The target was a bacterial DUF2399 domain-containing protein.

Target sequence: MTVYQASHIKRSRSTKAEIEERRQALFDIVAEMKPMTVRQVFYQATVRGIVEKSEAGYAKVQTDLVHMRRTGEMPYYWLADNTRWQRKPRSYDSIEEALNDTARLYRKALWHDVDAYCEIWLEKDALSGVVYPITSLYDVPLMVSRGYASLSFLHSSAECINDLDVPVFIYHLGDFDPSGVNAGEKIEETLKELAPEADIVFERIAVTPEQIETWNLPTRPTKASDTRAKNFGAISVELDAIAPDDLRDLVESAINEHLPQDQLEILKIAEEEERKQLKIFAGKRT

Starting minibinder sequence: SLLEELIRRAEEIAERHPGVEIEDIKFLEDAEGNRAILISVSFPLSSSASVEEFLRAVAELQELAEEILERADLSDVEILMRLRNRR

In silico complex, binder last:
Amino acid sequence: MTVYQASHIKRSRSTKAEIEERRQALFDIVAEMKPMTVRQVFYQATVRGIVEKSEAGYAKVQTDLVHMRRTGEMPYYWLADNTRWQRKPRSYDSIEEALNDTARLYRKALWHDVDAYCEIWLEKDALSGVVYPITSLYDVPLMVSRGYASLSFLHSSAECINDLDVPVFIYHLGDFDPSGVNAGEKIEETLKELAPEADIVFERIAVTPEQIETWNLPTRPTKASDTRAKNFGAISVELDAIAPDDLRDLVESAINEHLPQDQLEILKIAEEEERKQLKIFAGKRT
Amino acid sequence: SLLEELIRRAEEIAERHPGVEIEDIKFLEDAEGNRAILISVSFPLSSSASVEEFLRAVAELQELAEEILERADLSDVEILMRLRNRR
């Protein structure tokens, strides 16, 4: 904007019809992709043309999601970053909860014959609620940090795991920016130097350059104040830009590499059939 | 001590959330002097508490750690949370 405005003026209010249409679209996104963060909802809404990729568009999403949760139109547990602020009722789908409990026990049993330890490291605590359902389902620990964890802390965490006397596989998720890209390469090198006898495999599974291109992820210019901007390039991508289902699929795929594929496939087919039968029974709603 | 206070208050939080247990709380320091608190929290596979209730407990624990660190002028200490199912 040439000649910056003298003040930051809030946009005019949308019409009632525009608000209702937008809220229905946001509801549909969250219902399809839950659990997800408010920021993920915003990114998905911009891709669908529901709001602009701007601070004003984000504020509309925030306001609508707050409204729908307060009025009871949307369950609180659909939004992952909501866990700190409001008490959620206990589960209100006991059939689904029982199915999930059983699924966790079966997957725990599959690990019995696997000579590997797996852990997921997430450098975005707001996304814990998006990822934890998968790691919990597969009985895989989730390490969460708010920002870049130093390499020494990563090594110390891995040493705590090494008592397991099996290969350790660590899958890392974080933003695509100067700190995130360089960290993956340095982590592997440093782990080999500090623990040459430990069998630790480290792999960054999000966000990668391939994902940015393949999924056409929303990008942002690298901030001029980032001291590594000169060496990194002009763009960055938040982990939140990945759709929640894609993020969960990445984590699930990484974990599944270690499990017996034939048994897991049979288990998933049986679970889907059982879910159908229980929904038919429960759908009669006695 | 700070660690003793954190442990005590973390156990009080866990008591308010069915199935949640504090497995360990460690203060870590690397060779360069960077510091962290690692809080390891577990949730039983067959708990009556929902995944969302567990994550709420985790958020409370993180807020507690932030409070204690800020009070002690240790805001540069990183908070690490390890979440797992109980064996």
């Amino acid at each position: 904007m040439t000649v910056y405005q003298a003040s930051h003026i809030k946009r005019s209010r949308s019409t009632k019809a525009e608000i209702e249409e937008r809220r229905q679209a946001l509801f549909d996104i969250v219902a399809e992709m839950k659990p997800m963060t408010v920021r993920q909802v915003f990114y998905q809404a911009t891709v669908r043309g529901i709001v602009e990729k701007s601070e004003a568009g984000y504020a509309k999403v925030q306001t609508d999601l707050v409204h729908m949760r307060r009025t009871g139109e949307m369950p609180y547990y659909w939004l992952a970053d909501n866990t700190r602020w409001q008490r959620k009722p206990r589960s209100y789908d006991s059939i689904e909860e029982a199915l999930n409990d059983t699924a966790r026990l079966y997957r725990k049993a599959l690990w019995h014959d696997v000579d590997a330890y797996c852990e997921i490291w997430l450098e975005k605590d707001a996304l814990s609620g998006v990822v934890y359902p998968i790691t919990s389902l597969y009985d895989v620990p989730l390490m969460v940090s708010r920002g870049y964890a130093s390499l020494s802390f990563l090594h110390s965490s891995a040493e705590c795991i090494n008592d397991l006397d099996v290969p350790v596989f660590i899958y890392h998720l974080g933003d695509f920016d100067p700190s995130g890209v360089n960290a993956g390469e340095k982590i592997e090198e440093t782990l080999k130097e500090l623990a040459p006898e430990a069998d630790i495999v480290f792999e960054r599974i999000a966000v990668t350059p391939e994902q940015i291109e393949t999924w056409n992820l929303p990008t942002r210019p690298t901030k001029a104040s980032d001291t590594r901007a000169k060496n990194f390039g002009a763009i960055s991508v938040e982990l939140d830009a990945i759709a929640p289902d894609d993020l969960r699929d990445l984590v699930e795929s990484a974990i599944n590499e270690h499990l017996p594929q034939d048994q897991l496939e049979i288990l998933k087919i049986a679970e889907e059939e059982e879910r159908k039968q229980l929904k038919i029974f429960a759908g009669k709603r006695t | 001590s700070l660690l003793e206070e954190l442990i005590r208050r973390a156990e009080e939080i866990a008591e308010r959330h069915p199935g949640v247990e504090i497995e360990d709380i460690k203060f870590l320091e690397d060779a360069e002097g960077n510091r962290a608190i690692l809080i390891s929290v577990s949730f039983p596979l067959s708990s009556s508490a929902s995944v969302e209730e567990f994550l709420r407990a985790v958020a409370e624990l993180q807020e507690l750690a932030e409070e204690i660190l800020e009070r002690a002028d240790l805001s540069d200490v990183e908070i690490l949370m390890r979440l797992r199912n109980r064996r």

All structures and binding effects described here were predicted by computation rather than measured at the bench.

The first trial made the mutation L83->W in the binder's third strand, and the calculation strongly disfavored it. The leucine had rested against target Y132 and L142 while its backbone hydrogen-bonded to that of L142. With tryptophan, no reliable bound structure emerged. The large ring probably could not fit where side-chain packing and backbone pairing had to coexist. The starting sequence remained the working design.

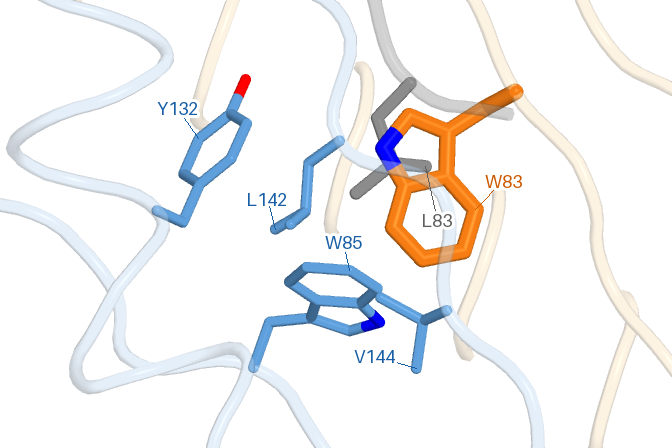
Binder mutation L83->W near target Y132, L142 and V144, with the old side chain in gray, the new one in orange and target residues in blue. Only one of the repeated predictions is pictured each time, with dashes for its possible hydrogen bonds; only those that persist from model to model count as bonds in the text.

Trial 2 introduced L55->D in the binder's second helix and scored far below the working design. L55 had lain across target S128, G129 and Y132, whereas the aspartate variant could not be placed with confidence. A carboxylate is costly to strip of water, which likely made it a poor substitute for leucine on this uncharged patch.

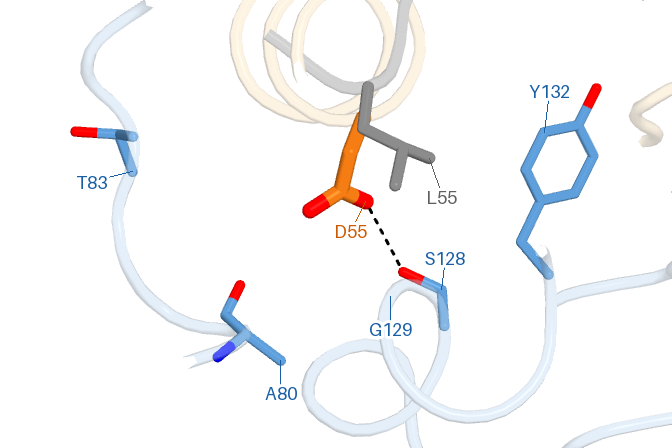
Binder mutation L55->D beside target S128, G129 and Y132.

Trial 3 combined E53->K in the second helix with R82->Q in the third strand. Together they were predicted to destabilize the complex severely. Binder E53 had made no consistent contact with the target, but R82 had formed a salt bridge to target E119 and leaned on M143. The variant's binding mode was uncertain. Loss of the salt bridge was the likelier cause, although the two mutations were not separated.

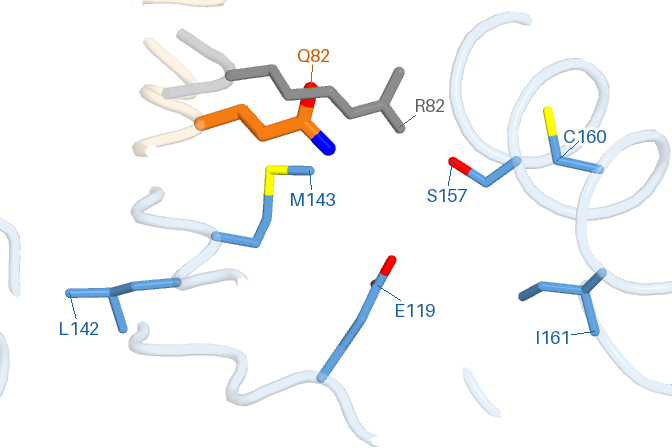
Binder mutation R82->Q with target E119, L142 and M143.

In trial 4, E52->R in the second helix gave what was expected to be a much weaker binder. The glutamate had sat against target Y77, and with arginine the model found no convincing arrangement of the two proteins. The longer chain or reversed charge may have been responsible, but the Y77 contact alone did not explain so large an effect.

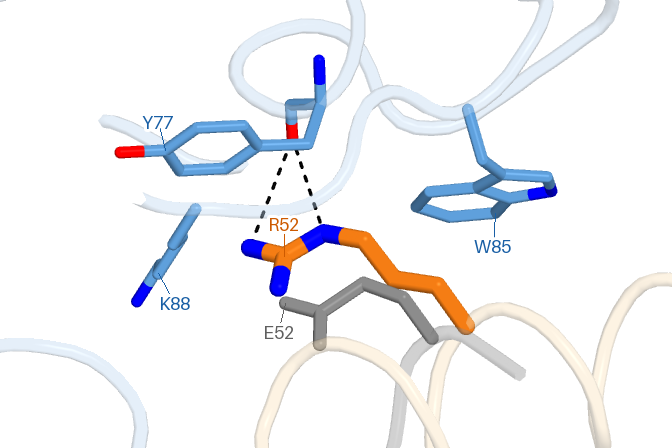
Binder mutation E52->R near target Y77, W85 and K88.

Trial 5, L80->M in the third strand, was favored by the calculation. Leucine had only grazed target M143, V144, S145 and F153, while methionine settled against the F153 ring. Nearby, binder E78 gained a hydrogen bond to the backbone of target R146. A flexible, unbranched side chain plausibly reached this hydrophobic surface more easily. M80 was carried forward in the working design.

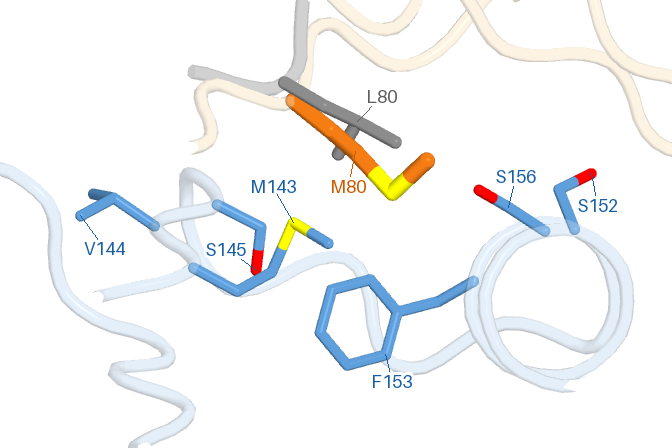
Binder mutation L80->M among target M143, V144, S145 and F153.

Trial 6 placed L38->Y in the second strand, and the variant scored below the working design. Tyrosine kept the leucine's contact with target M143, but the third strand's contacts shifted. Binder L83 and N85 gained packing against target V144 and S136, respectively, while the hydrogen bonds from binder E78 to target R146 and from binder N85 to target D139 disappeared. Making room for the ring may have cost more than the added packing returned.

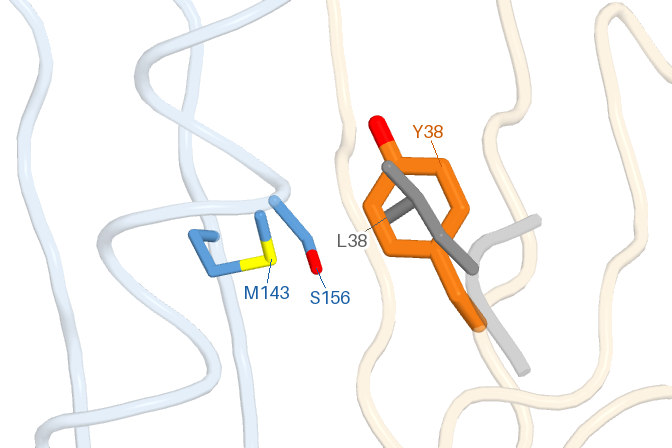
Binder mutation L38->Y beside target M143 and S156.

The mutation in trial 7, V51->Y in the second helix, was heavily disfavored by the calculation. Valine had touched target Y132, and tyrosine touched both Y132 and P133. Wider contact was therefore no guarantee of improvement. The ring was perhaps too bulky for the site, though the contacts themselves did not account for the decline.

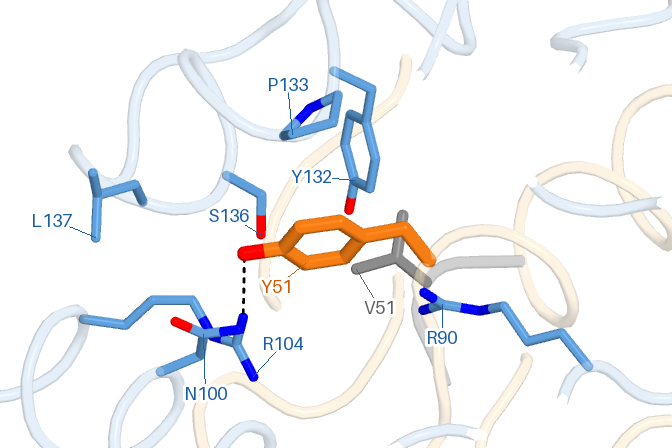
Binder mutation V51->Y near target R104, Y132 and P133.

Trial 8 tested R82->E, which was predicted to destabilize the complex greatly. The arginine had paired with target E119 and packed against M143, and the glutamate variant had no dependable bound position. Replacing an attraction to E119 with a likely repulsion offered a simple explanation. Unlike trial 3, this trial isolated the sensitivity of binder position 82.

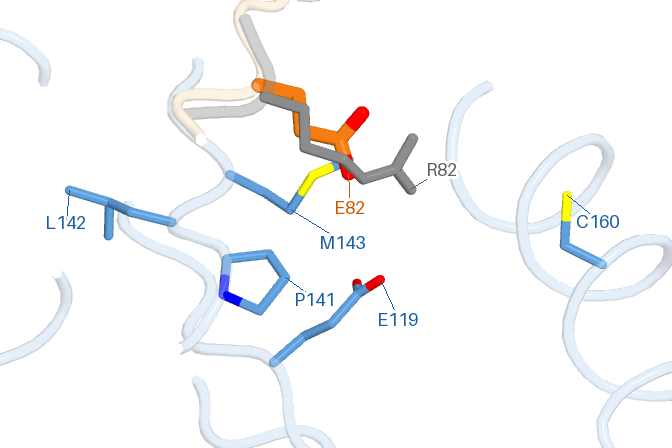
Binder mutation R82->E with target E119, P141 and M143.

With L38->K, trial 9 produced a design expected to be a weaker binder. Lysine preserved the contact with target M143 and added a hydrogen bond to target S156, and binder R82 gained packing against target P141. These gains may not have repaid the cost of bringing a charge next to a hydrophobic surface. Together with the tyrosine result, this suggested that the site suited a medium-sized nonpolar residue, and L38 stayed.

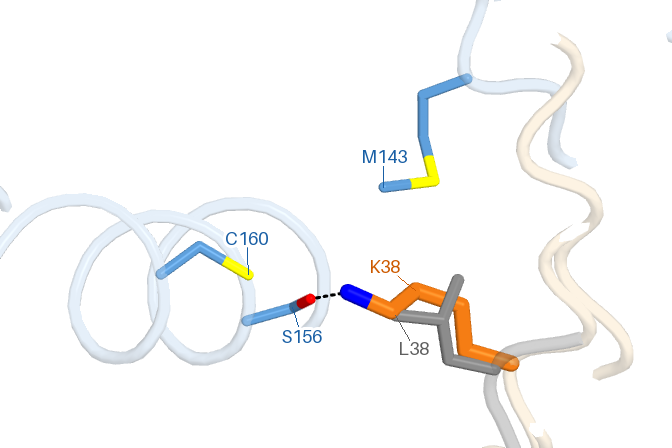
Binder mutation L38->K beside target M143, S156 and C160.

Trial 10 paired L55->S with R82->M and scored far below the working design. In that design, binder L55 lay against target Y132, and R82 engaged target E119 and M143. No trustworthy complex was obtained for the double mutant. Serine offered little nonpolar surface and methionine could not form a salt bridge, so either mutation, or both, could have done the damage.

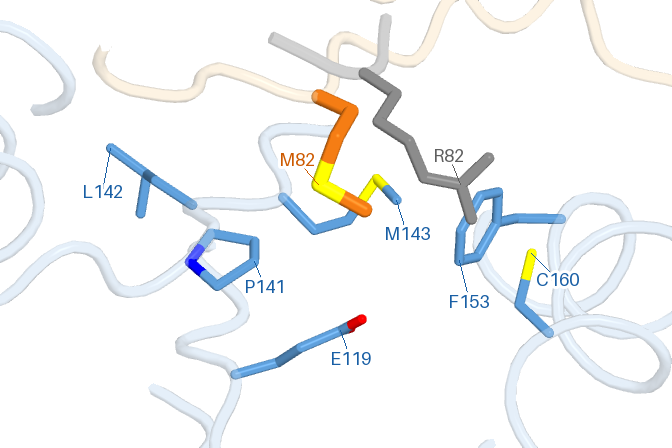
Binder mutation R82->M near target E119, M143 and F153.

Trial 11 made L45->I in the loop after the second strand, a change predicted to stabilize the complex. Isoleucine retained the leucine's packing against target R104, L105 and K108, and its backbone gained a hydrogen bond to R104. The backbone of binder S47 also acquired one, to target D101. Branching closer to the main chain may have nudged the loop into a better fit along this target helix. I45 joined M80 in the working design.

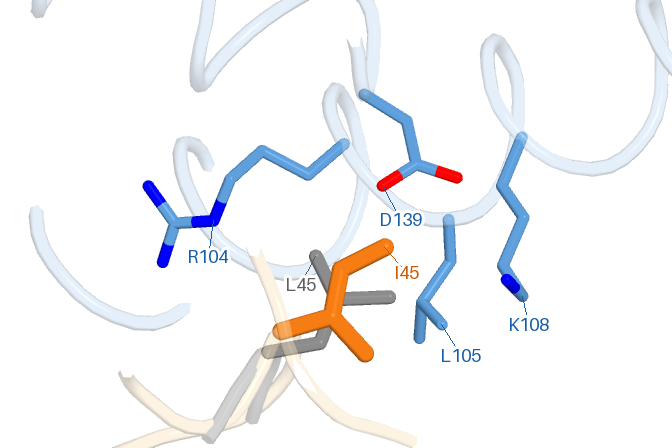
Binder mutation L45->I alongside target R104, L105 and K108.

In trial 12, A59->L in the second helix scored about level with the working design. Alanine had only brushed target N82, and leucine merely brushed T83. The position apparently lay too far toward the rim of the interface for added bulk to matter, and A59 was retained.

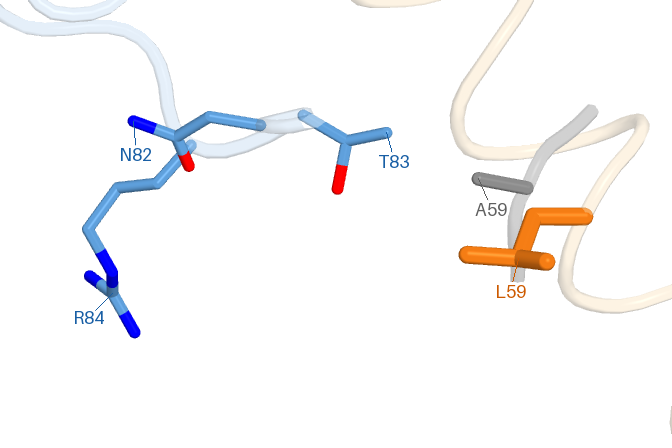
Binder mutation A59->L near target N82, T83 and R84.

Trial 13 introduced V51->A, and the calculation disfavored it. Alanine still reached target Y132, as valine had, but presumably covered less of the ring. Since tyrosine had also fared badly here, the site seemed to call for a compact hydrophobic residue of intermediate size.

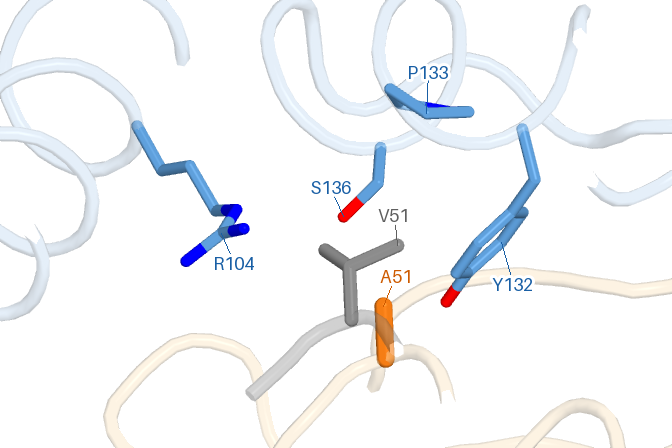
Binder mutation V51->A beside target Y132, P133 and S136.

The variant in trial 14 carried N85->Y in the third strand and was expected to be a far weaker binder. Asparagine had hydrogen-bonded to target D139 and to both the side chain and backbone of target S136. With tyrosine, the placement of the binder became unreliable. A small amide can donate and accept hydrogen bonds at close range, in a geometry that a long aromatic side chain probably could not reproduce.

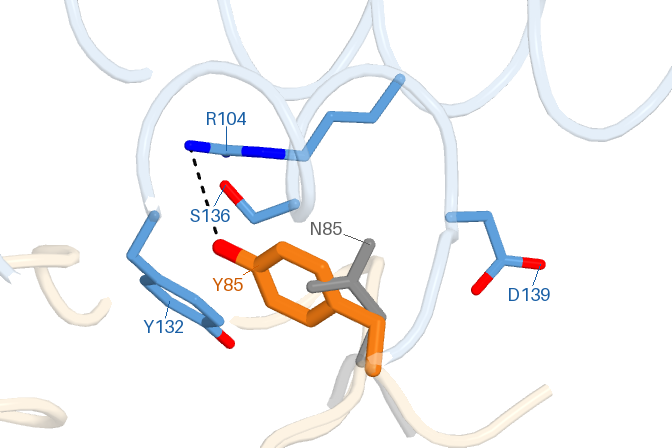
Binder mutation N85->Y with target Y132, S136 and D139.

Trial 15 tested L83->H, which was predicted to destabilize the complex sharply. The leucine had packed against target Y132 and L142 and paired with the L142 backbone, but histidine, like tryptophan, left the binding mode unresolved. Both replacements were rigid rings bearing a polar group, suggesting that aliphatic character and shape mattered here as well as size.

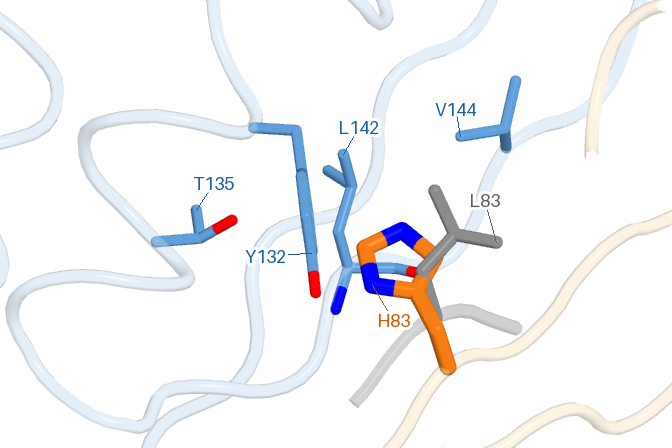
Binder mutation L83->H, with the variant superimposed on the earlier design's bound position, near target Y132, L142 and V144.

Trial 16 combined S47->G in the loop with E60->Y in the second helix, and the pair scored above the working design. Glycine kept the serine's backbone hydrogen bond to target D101. Binder E60 had been in marginal contact with target R84, and tyrosine found no lasting partner. Glycine might have eased the loop's conformation, but the contacts did not explain the gain, and neither mutation could be credited alone. Both entered the working design.

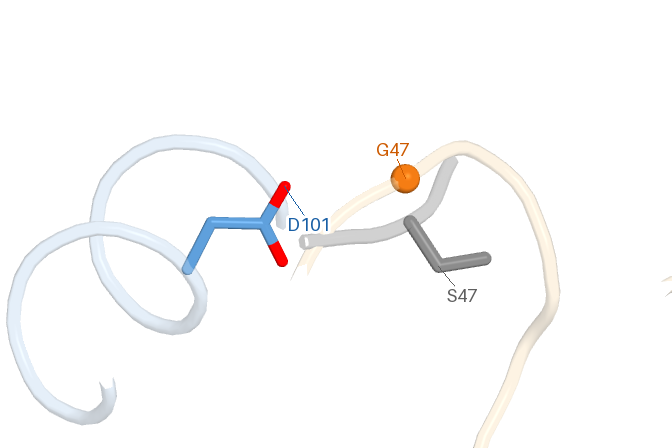
Binder mutation S47->G next to target D101.

Trial 17 made F43->H in the second strand and was favored by the calculation. Phenylalanine had scarcely reached target Y132, whereas histidine both packed against it and formed a hydrogen bond with it. The smaller, polar ring likely suited a tyrosine partner, which offers a hydroxyl group as well as an aromatic face. H43 was kept.

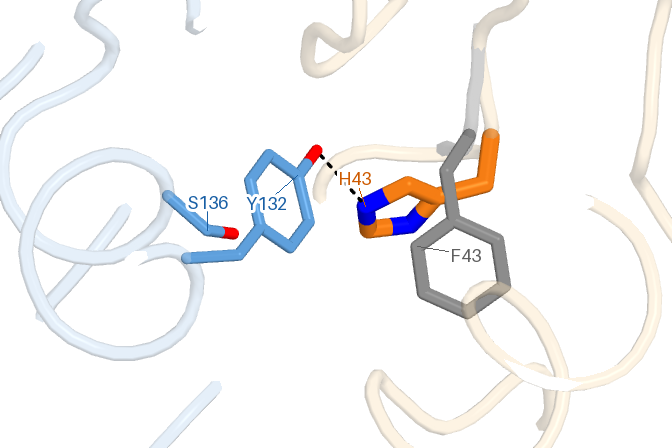
Binder mutation F43->H beside target Y132 and S136.

The best design overall thus carried F43->H, L45->I, S47->G, E60->Y and L80->M. It was expected to be a much stronger binder than the starting sequence, and its interface was modelled with confidence.

Final minibinder sequence: SLLEELIRRAEEIAERHPGVEIEDIKFLEDAEGNRAILISVSHPISGSASVEEFLRAVAYLQELAEEILERADLSDVEIMMRLRNRR

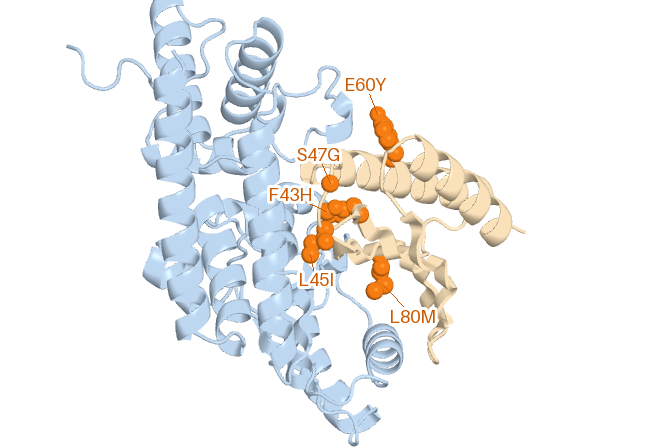
The whole final complex, with the target in pale blue, the binder in pale orange and the side chains that differ from the start as orange spheres.

Taken together, the predictions favored a binder whose third strand paired with the target's backbone, through binder M81 and L83 to target V144 and L142. Along that strand they preferred leucine at 83, a positive arginine at 82 facing target E119, and a compact hydrogen-bonding asparagine at 85 facing target S136 and D139. At 80 they preferred flexible methionine, which first met target F153 and in the final model lay against M143, the residue also contacted by the nonpolar binder L38.

Around target Y132, the predictions favored close hydrophobic packing from binder V51 and L55, accompanied by the untested F54, and a ring capable of hydrogen bonding at 43. They also favored a loop with isoleucine at 45 whose backbone bonded to target R104 and D101, and glutamate over arginine at binder position 52. They argued against rings at binder positions 38, 51, 83 and 85, a charge at 38 or 55, a smaller residue at 51, and charge reversal at 52 or 82.